The starting design is a 91-residue minibinder set against a DUF2693 domain-containing protein from a Flavobacteriales bacterium. Nothing here is measured: every structure and every effect on binding is a computed prediction.

Starting design: MRELLAEFDTVDDMGNDARLYIYRERKPDGREVLAIEIRSFINGGEYPGAPREFPLVDLSTPEGRRKLRELLEDFKSVRERVLEVADEALQ

Target: MNLVKETVAQMKGIPEEKELVEALQKAIFEITFNKLDGEERIMTCTKITDMIPEESRPKTDKKAKEGTVTVWDINAKGWRSFRYDRVTKAVPCIF

Structure prediction before any mutation:
Amino acid sequence: MNLVKETVAQMKGIPEEKELVEALQKAIFEITFNKLDGEERIMTCTKITDMIPEESRPKTDKKAKEGTVTVWDINAKGWRSFRYDRVTKAVPCIF
Amino acid sequence: MRELLAEFDTVDDMGNDARLYIYRERKPDGREVLAIEIRSFINGGEYPGAPREFPLVDLSTPEGRRKLRELLEDFKSVRERVLEVADEALQ
């Protein structure tokens, strides 16, 4: 079985939650989402372990709440958790 | 080498509980910085951020203040208190 690597949803939209979480483990993303106060936020983030300072890697391994994504915010140098259903754009960063 | 100046409970702009720590740190070359560290509490776990450093000499300039205020946009409930600590450190 050889699936055509059609990325229609990925080219035009936001990856499904599981796909986004897996992709964040392999790449840096620019994620746009709506905050609870209505403001739009753009965040450059990743789950790539090697990009997270050793001292900042989680001390406990808690399972993420379904519907939320926990990421390392590269510019803020800190952790953020956001709701997947508030994401309006997710673009991998090309370095 | 680093002295804790203040710590505050806060909530970030995404609704995550956090604790913000402000240290004064003297670097080996004699420079002094404010180091701001944030620990986020997510799903019952503790997620330590990396320190953000603000050289004290920069904090007396408009550009240095802007950088500190940029960080504090994510922690608005303690923004003015953190700025007050920075002012006290410059005196």
């Amino acid at each position: 079985m050889n699936l055509v690597k059609e990325t229609v949803a990925q080219m035009k939209g936001i990856p499904e939650e599981k796909e986004l979480v897996e992709a964040l483990q392999k790449a840096i993303f620019e994620i746009t989402f709506n905050k609870l106060d209505g403001e739009e936020r753009i965040m450059t983030c990743t789950k790539i372990t090697d990009m997270i300072p050793e001292e900042s890697r989680p001390k406990t391994d808690k399972k993420a709440k379904e519907g939320t994504v926990t990421v390392w915010d590269i510019n803020a140098k800190g952790w953020r958790s956001f709701r997947y259903d508030r994401v309006t754009k997710a673009v991998p960063c090309i370095f | 080498m680093r002295e804790l100046l203040a710590e505050f409970d806060t909530v970030d702009d995404m609704g995550n509980d956090a604790r913000l720590y402000i240290y004064r740190e003297r670097k080996p070359d004699g420079r002094e910085v404010l180091a701001i560290e944030i620990r986020s509490f997510i799903n019952g776990g503790e997620y330590p951020g990396a320190p953000r450093e603000f050289p004290l000499v920069d904090l007396s300039t408009p550009e240095g203040r802007r950088k500190l205020r940029e960080l504090l946009e994510d922690f608005k409930s303690v923004r003015e208190r953190v700025l007050e600590v920075a002012d006290e450190a410059l005196q």

Target residues are always marked as such, and all others belong to the binder. Two loop aspartates meet a basic patch, with D13 forming salt bridges to target K35 and R41, and D74 to target R41 and R80. M14 rests against target F33, R41, M43 and R80, while N16 and I42 meet target S81. Further along, Y47 lies against target P58, T70 and W79, and P48, A50 and R52 between them reach target S56, W72, N75 and K77. Each mutant is compared with the baseline, the best design so far.

Is the mutant with K to D at position 76 a poorer binder than the starting design?

Prediction: No, a roughly equivalent binder, so the baseline stands. Loop residue K76 only grazes target E39, and the aspartate finds no lasting partner. The reversed charge probably has little to disturb.

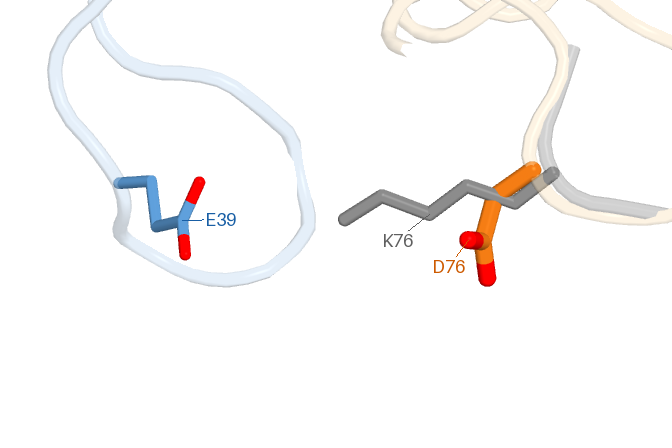
K to D at position 76 near target E39, with the old side chain gray, the new one orange and target residues blue. Throughout, dashed lines are the polar contacts of just the one model drawn; a bond that most other predictions lack is treated as absent in the text.

With D to N at position 74, is binding tightened or loosened?

Prediction: Loosened, by the look of it. D74 pairs with target R41 and R80, and the mutant cannot be placed reliably on the target. Asparagine keeps the shape but lacks the charge, which suggests that the salt bridges outweigh any repulsion from nearby target D73.

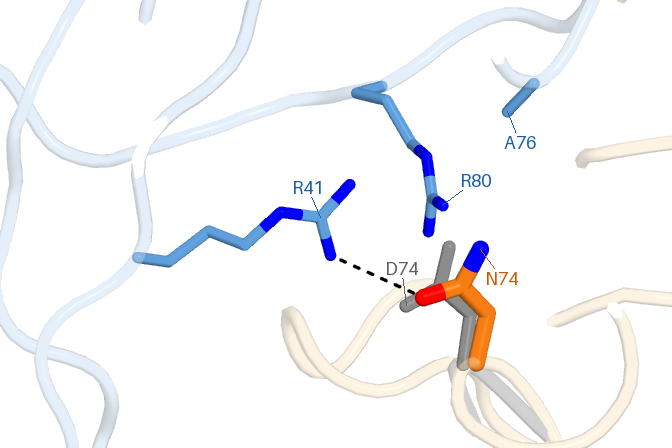
D to N at position 74, with target R41, A76 and R80.

In what direction, if any, would M to E at position 14 together with G to Q at position 45 move binding?

Prediction: Upward, and this mutant becomes the baseline. In place of the methionine's packing, E14 forms a salt bridge with target R86, hydrogen-bonds to the backbone of target L36 and lies against target F82. Strand residue G45 hardly reaches target T60 and K62, whereas Q45 hydrogen-bonds to the first and leans on the second. Both add plausible polar contacts, but their contributions cannot be separated.

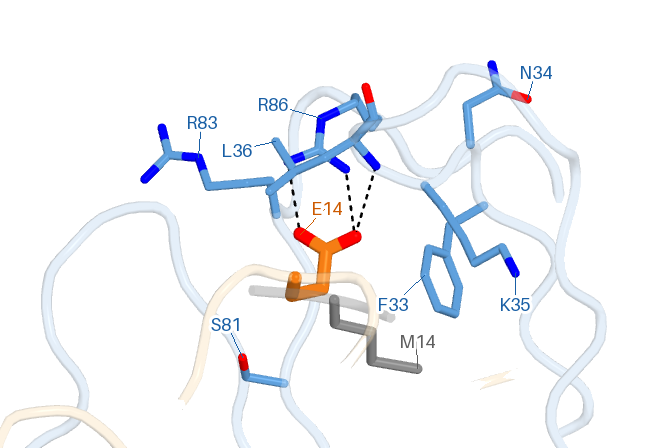
M to E at position 14, with target F33, K35, L36 and R86 among the residues drawn.

Does S to V at position 40 make a poorer binder than this baseline?

Prediction: No, a better binder, and V40 is carried forward. The serine's hydrogen bond to the backbone of target W79 disappears, and valine merely brushes target W79 and R80. Elsewhere, R52 gains a hydrogen bond to the backbone of target A76. The local contacts do not explain the gain, though valine's preference for strands may steady this one.

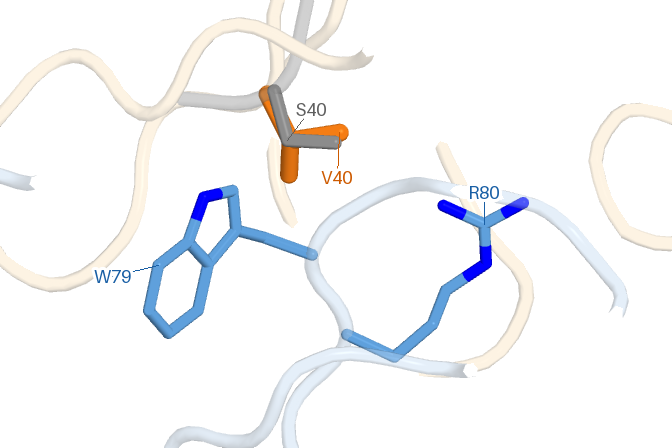
S to V at position 40, with target W79 and R80.

With Q to H at position 45 and A to T at position 50, is binding tightened or loosened?

Prediction: Loosened, it appears, and neither is kept. H45 rests on target K62 but lacks the glutamine's hydrogen bond to target T60. T50 bonds to target S56, giving up the alanine's packing against target W72 and its backbone pairing with target K77. Either loss could be responsible.

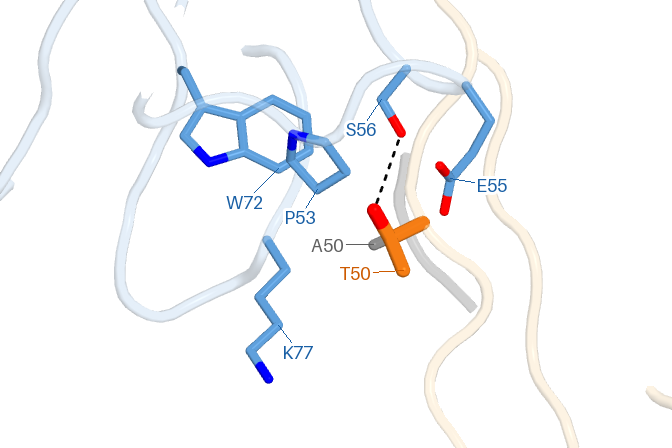
A to T at position 50, with target P53, E55, S56, W72 and K77.

Which way, if at all, would Y to N at position 47 move binding?

Prediction: Sharply downward. From its strand, the tyrosine spans target P58, T70 and W79, and with asparagine there is no dependable bound arrangement. A short polar amide probably cannot cover this largely nonpolar surface as a ring does.

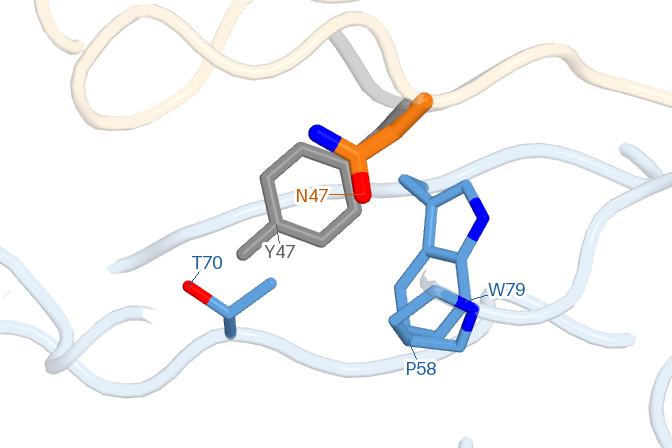
Y to N at position 47, with target P58, T70 and W79.

Is the mutant with L to I at position 20 a poorer binder than the baseline?

Prediction: Yes, a poorer binder. Neither side chain keeps contact with the target from this strand position, so the effect is presumably indirect. Different branching may shift the binder's own packing, consistent with E14 leaving target F82 and D13 approaching the like-charged target D37.

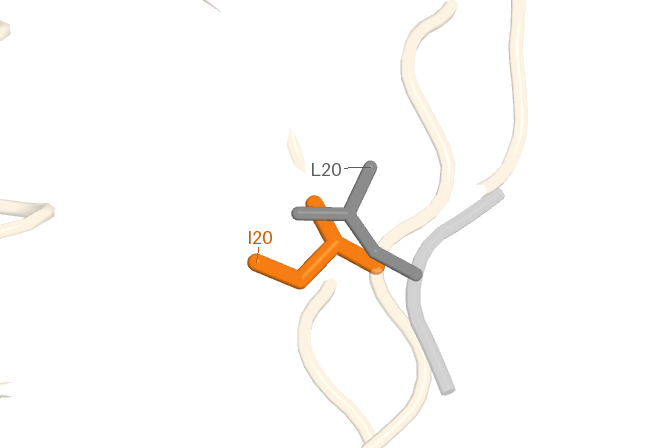
L to I at position 20, with no target residue near enough to draw.

Does R to H at position 52 tighten or loosen binding?

Prediction: It seems to loosen it. Like the arginine on this strand, histidine hydrogen-bonds to the backbone of target A76 and touches target K77, and it adds packing against target A76. E14 parts from target F82, but the contacts offer no clear explanation.

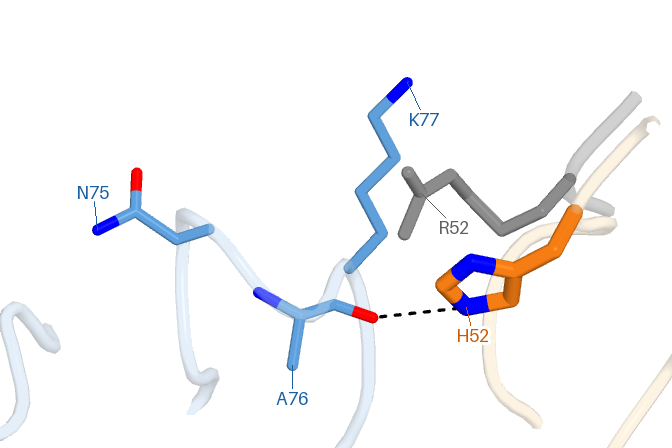
R to H at position 52, with target N75, A76 and K77.

In what direction, if any, would A to R at position 50 plus F to Q at position 75 move binding?

Prediction: Far downward, with no trustworthy placement on the target. In the baseline, A50 sits against target W72 while pairing backbones with target K77, and F75 lies on target R80. Arginine may crowd the first site and bring like charge toward the lysine, while glutamine removes a ring suited to an arginine neighbour. The damage cannot be assigned to either alone.

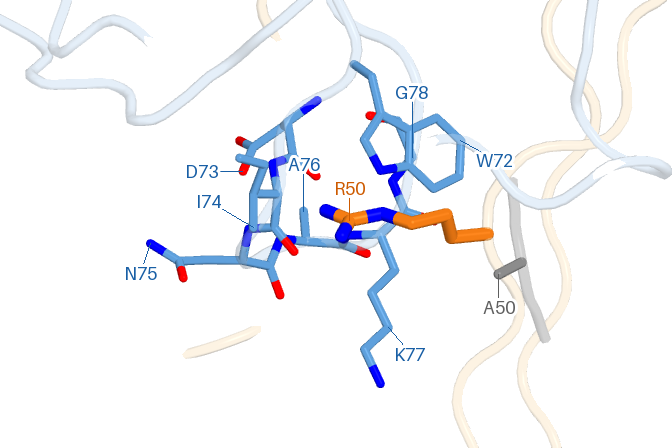
A to R at position 50, laid onto the baseline's pose, with target residues including W72, D73 and K77.

Does G to I at position 15 give a poorer binder than the baseline?

Prediction: Yes, a much poorer one. This strand glycine only skims target L36, yet the mutant has no well-defined complex. Between E14 and N16, both of which bond to the target, there may be no room for a branched side chain.

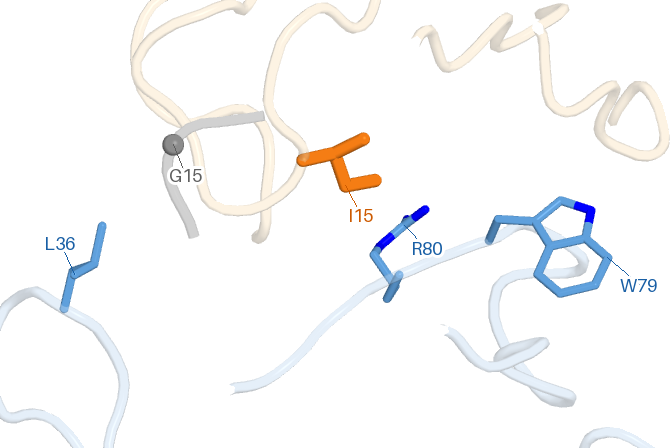
G to I at position 15, laid onto the baseline's pose, with target L36, W79 and R80.

With F to Y at position 75 and K to R at position 76, is binding tightened or loosened?

Prediction: Loosened, apparently. R76 adds a salt bridge to target E39 while remaining near the like-charged target K35. Y75 loses the phenylalanine's contact with target R80, and D74 also stops packing there. Disturbance around that arginine may outweigh the new bridge, although neither substitution is tested alone.

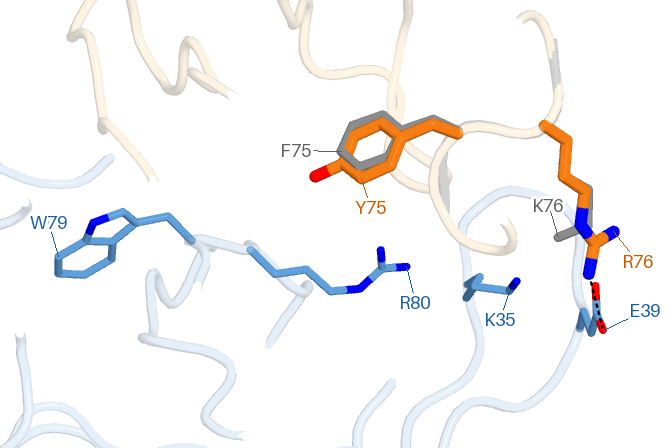
F to Y at position 75 and K to R at position 76, with target K35, E39, W79 and R80.

Which way, if at all, would G to W at position 15 shift binding?

Prediction: Steeply downward. The glycine's faint contact with target L36 again gives way to an uncertain placement. Isoleucine and tryptophan differ in shape but fare alike, suggesting that this position needs glycine's small size or its backbone freedom.

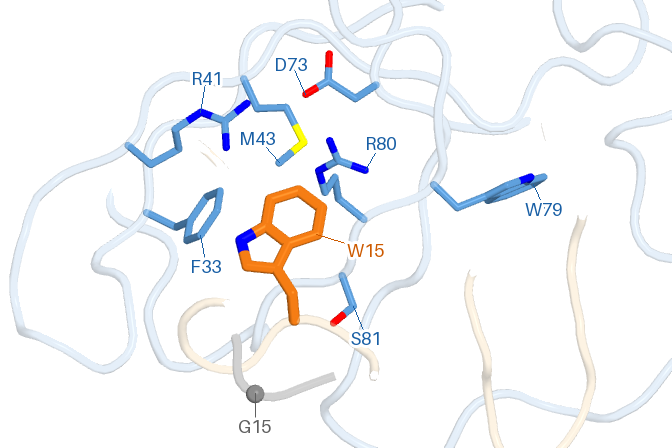
G to W at position 15, laid onto the baseline's pose, with target residues including F33, R41, M43 and R80.

Is the mutant with N to D at position 16 a poorer binder than the baseline?

Prediction: Yes, poorer. Both residues hydrogen-bond to target S81, but the neighbours rearrange: D13 and E14 form salt bridges with target R80, and E14 loses its bond to the backbone of target L36. Another charge in this acidic stretch may favor a less useful arrangement, despite the added bridges.

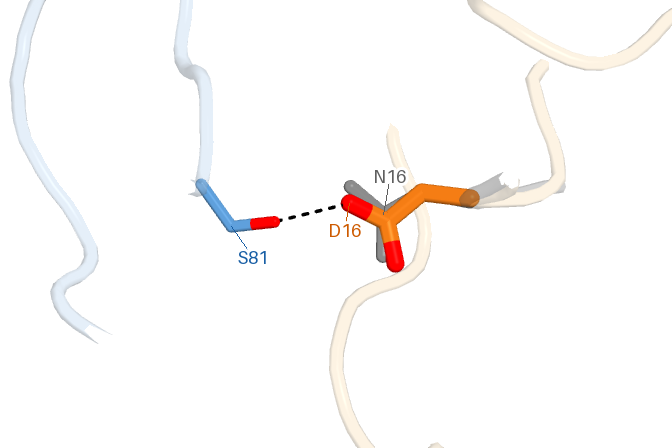
N to D at position 16, with target S81.

With E to Q at position 73, is binding tightened or loosened?

Prediction: Tightened, by the look of it, and Q73 joins the baseline. The helix glutamate has no lasting partner, whereas glutamine lies against target R41 and bonds through its backbone to target K35. D74 gains a salt bridge to target K35, the N43 backbone bonds to target K62, and L71 meets target A76. Removing a charge beside D74 may help this segment settle. E14 leaves target F82 and R52 loses its bond to target A76, as in several poorer mutants, so those losses are unreliable guides to the outcome.

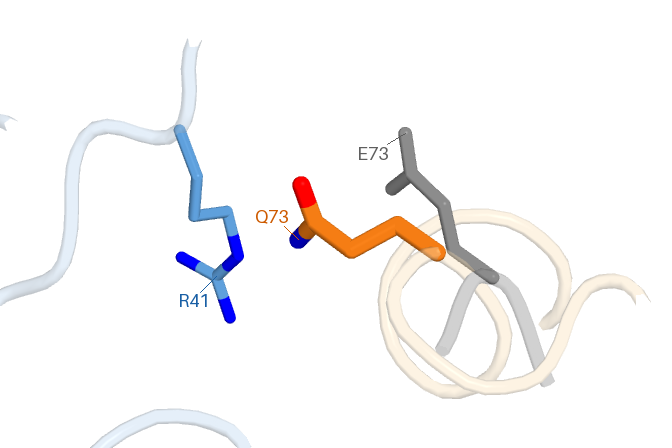
E to Q at position 73, with target R41.

In what direction, if any, would P to E at position 48 move binding?

Prediction: Downward, so the proline stays. Glutamate keeps the backbone hydrogen bond to target S56 and adds one to target W79. However, the proline's packing against target S56 is lost, as is the bond from N43 to target K62. The ring's fit and rigidity may be worth more than the added bond.

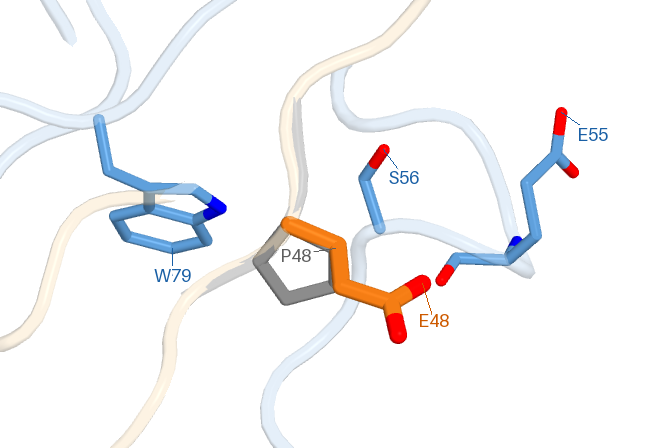
P to E at position 48, with target E55, S56 and W79.

Does D to Y at position 13 make a poorer binder than the baseline?

Prediction: No, about an equivalent one, and D13 is retained. Tyrosine trades the salt bridge with target K35 for packing against target F33, K35 and R80 and a hydrogen bond to the backbone of target S81. Q73 and D74 also lose their bonds to target K35, so gains and losses plausibly cancel.

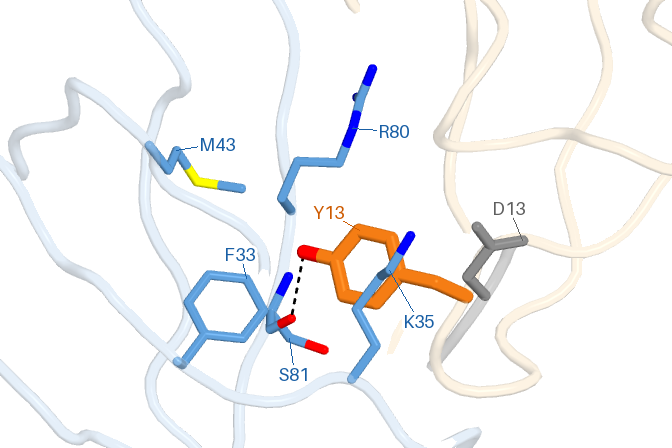
D to Y at position 13, with target F33, K35, M43, R80 and S81.

With D to A at position 74, is binding tightened or loosened?

Prediction: Greatly loosened. D74 forms salt bridges with target K35, R41 and R80, while alanine scarcely reaches the two arginines. Hydrogen bonds from E14, N43 and Q73 disappear too, and a new bridge from D13 to target R41 does not compensate. Together with the asparagine result, this points to a need for negative charge here.

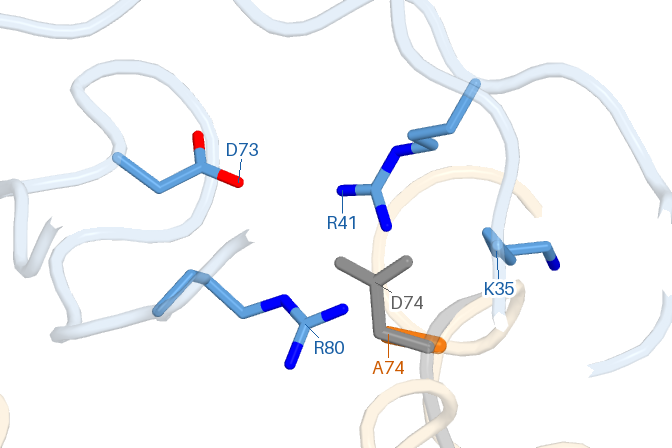
D to A at position 74, with target K35, R41, D73 and R80.

The best design overall carries M to E at position 14, S to V at position 40, G to Q at position 45 and E to Q at position 73. It is predicted to bind far better than the starting design, with a confidently modelled interface.

Final design: MRELLAEFDTVDDEGNDARLYIYRERKPDGREVLAIEIRVFINGQEYPGAPREFPLVDLSTPEGRRKLRELLQDFKSVRERVLEVADEALQ

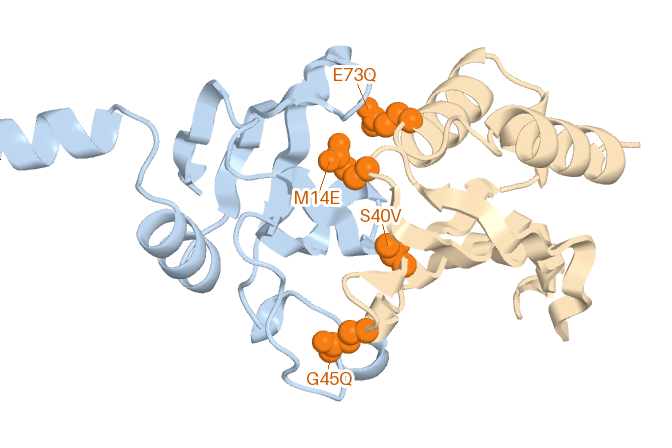
The whole final complex, with the target pale blue, the binder pale orange and side chains that differ from the start as orange spheres.

The predictions favor a binder anchored by an aspartate at position 74, facing target K35, R41 and R80, and an aromatic ring at position 47, across target P58, T70 and W79, with glycine kept at position 15. Around these, they favor valine at 40, neutral glutamine at 73, and the pair E14 and Q45, which reach target R86 and T60 respectively. They also support keeping N16, L20, P48 and R52 and, on the evidence of paired substitutions only, a small A50 against target W72 and F75 against target R80. Positions 13 and 76 each tolerate a very different side chain.

The changes to avoid are bulk at position 15, a short polar residue at 47 and loss of charge at 74. Although the target offers a basic patch, extra acid at 16 or 48 lowers predicted binding, so negative charge appears to help only where it is well placed.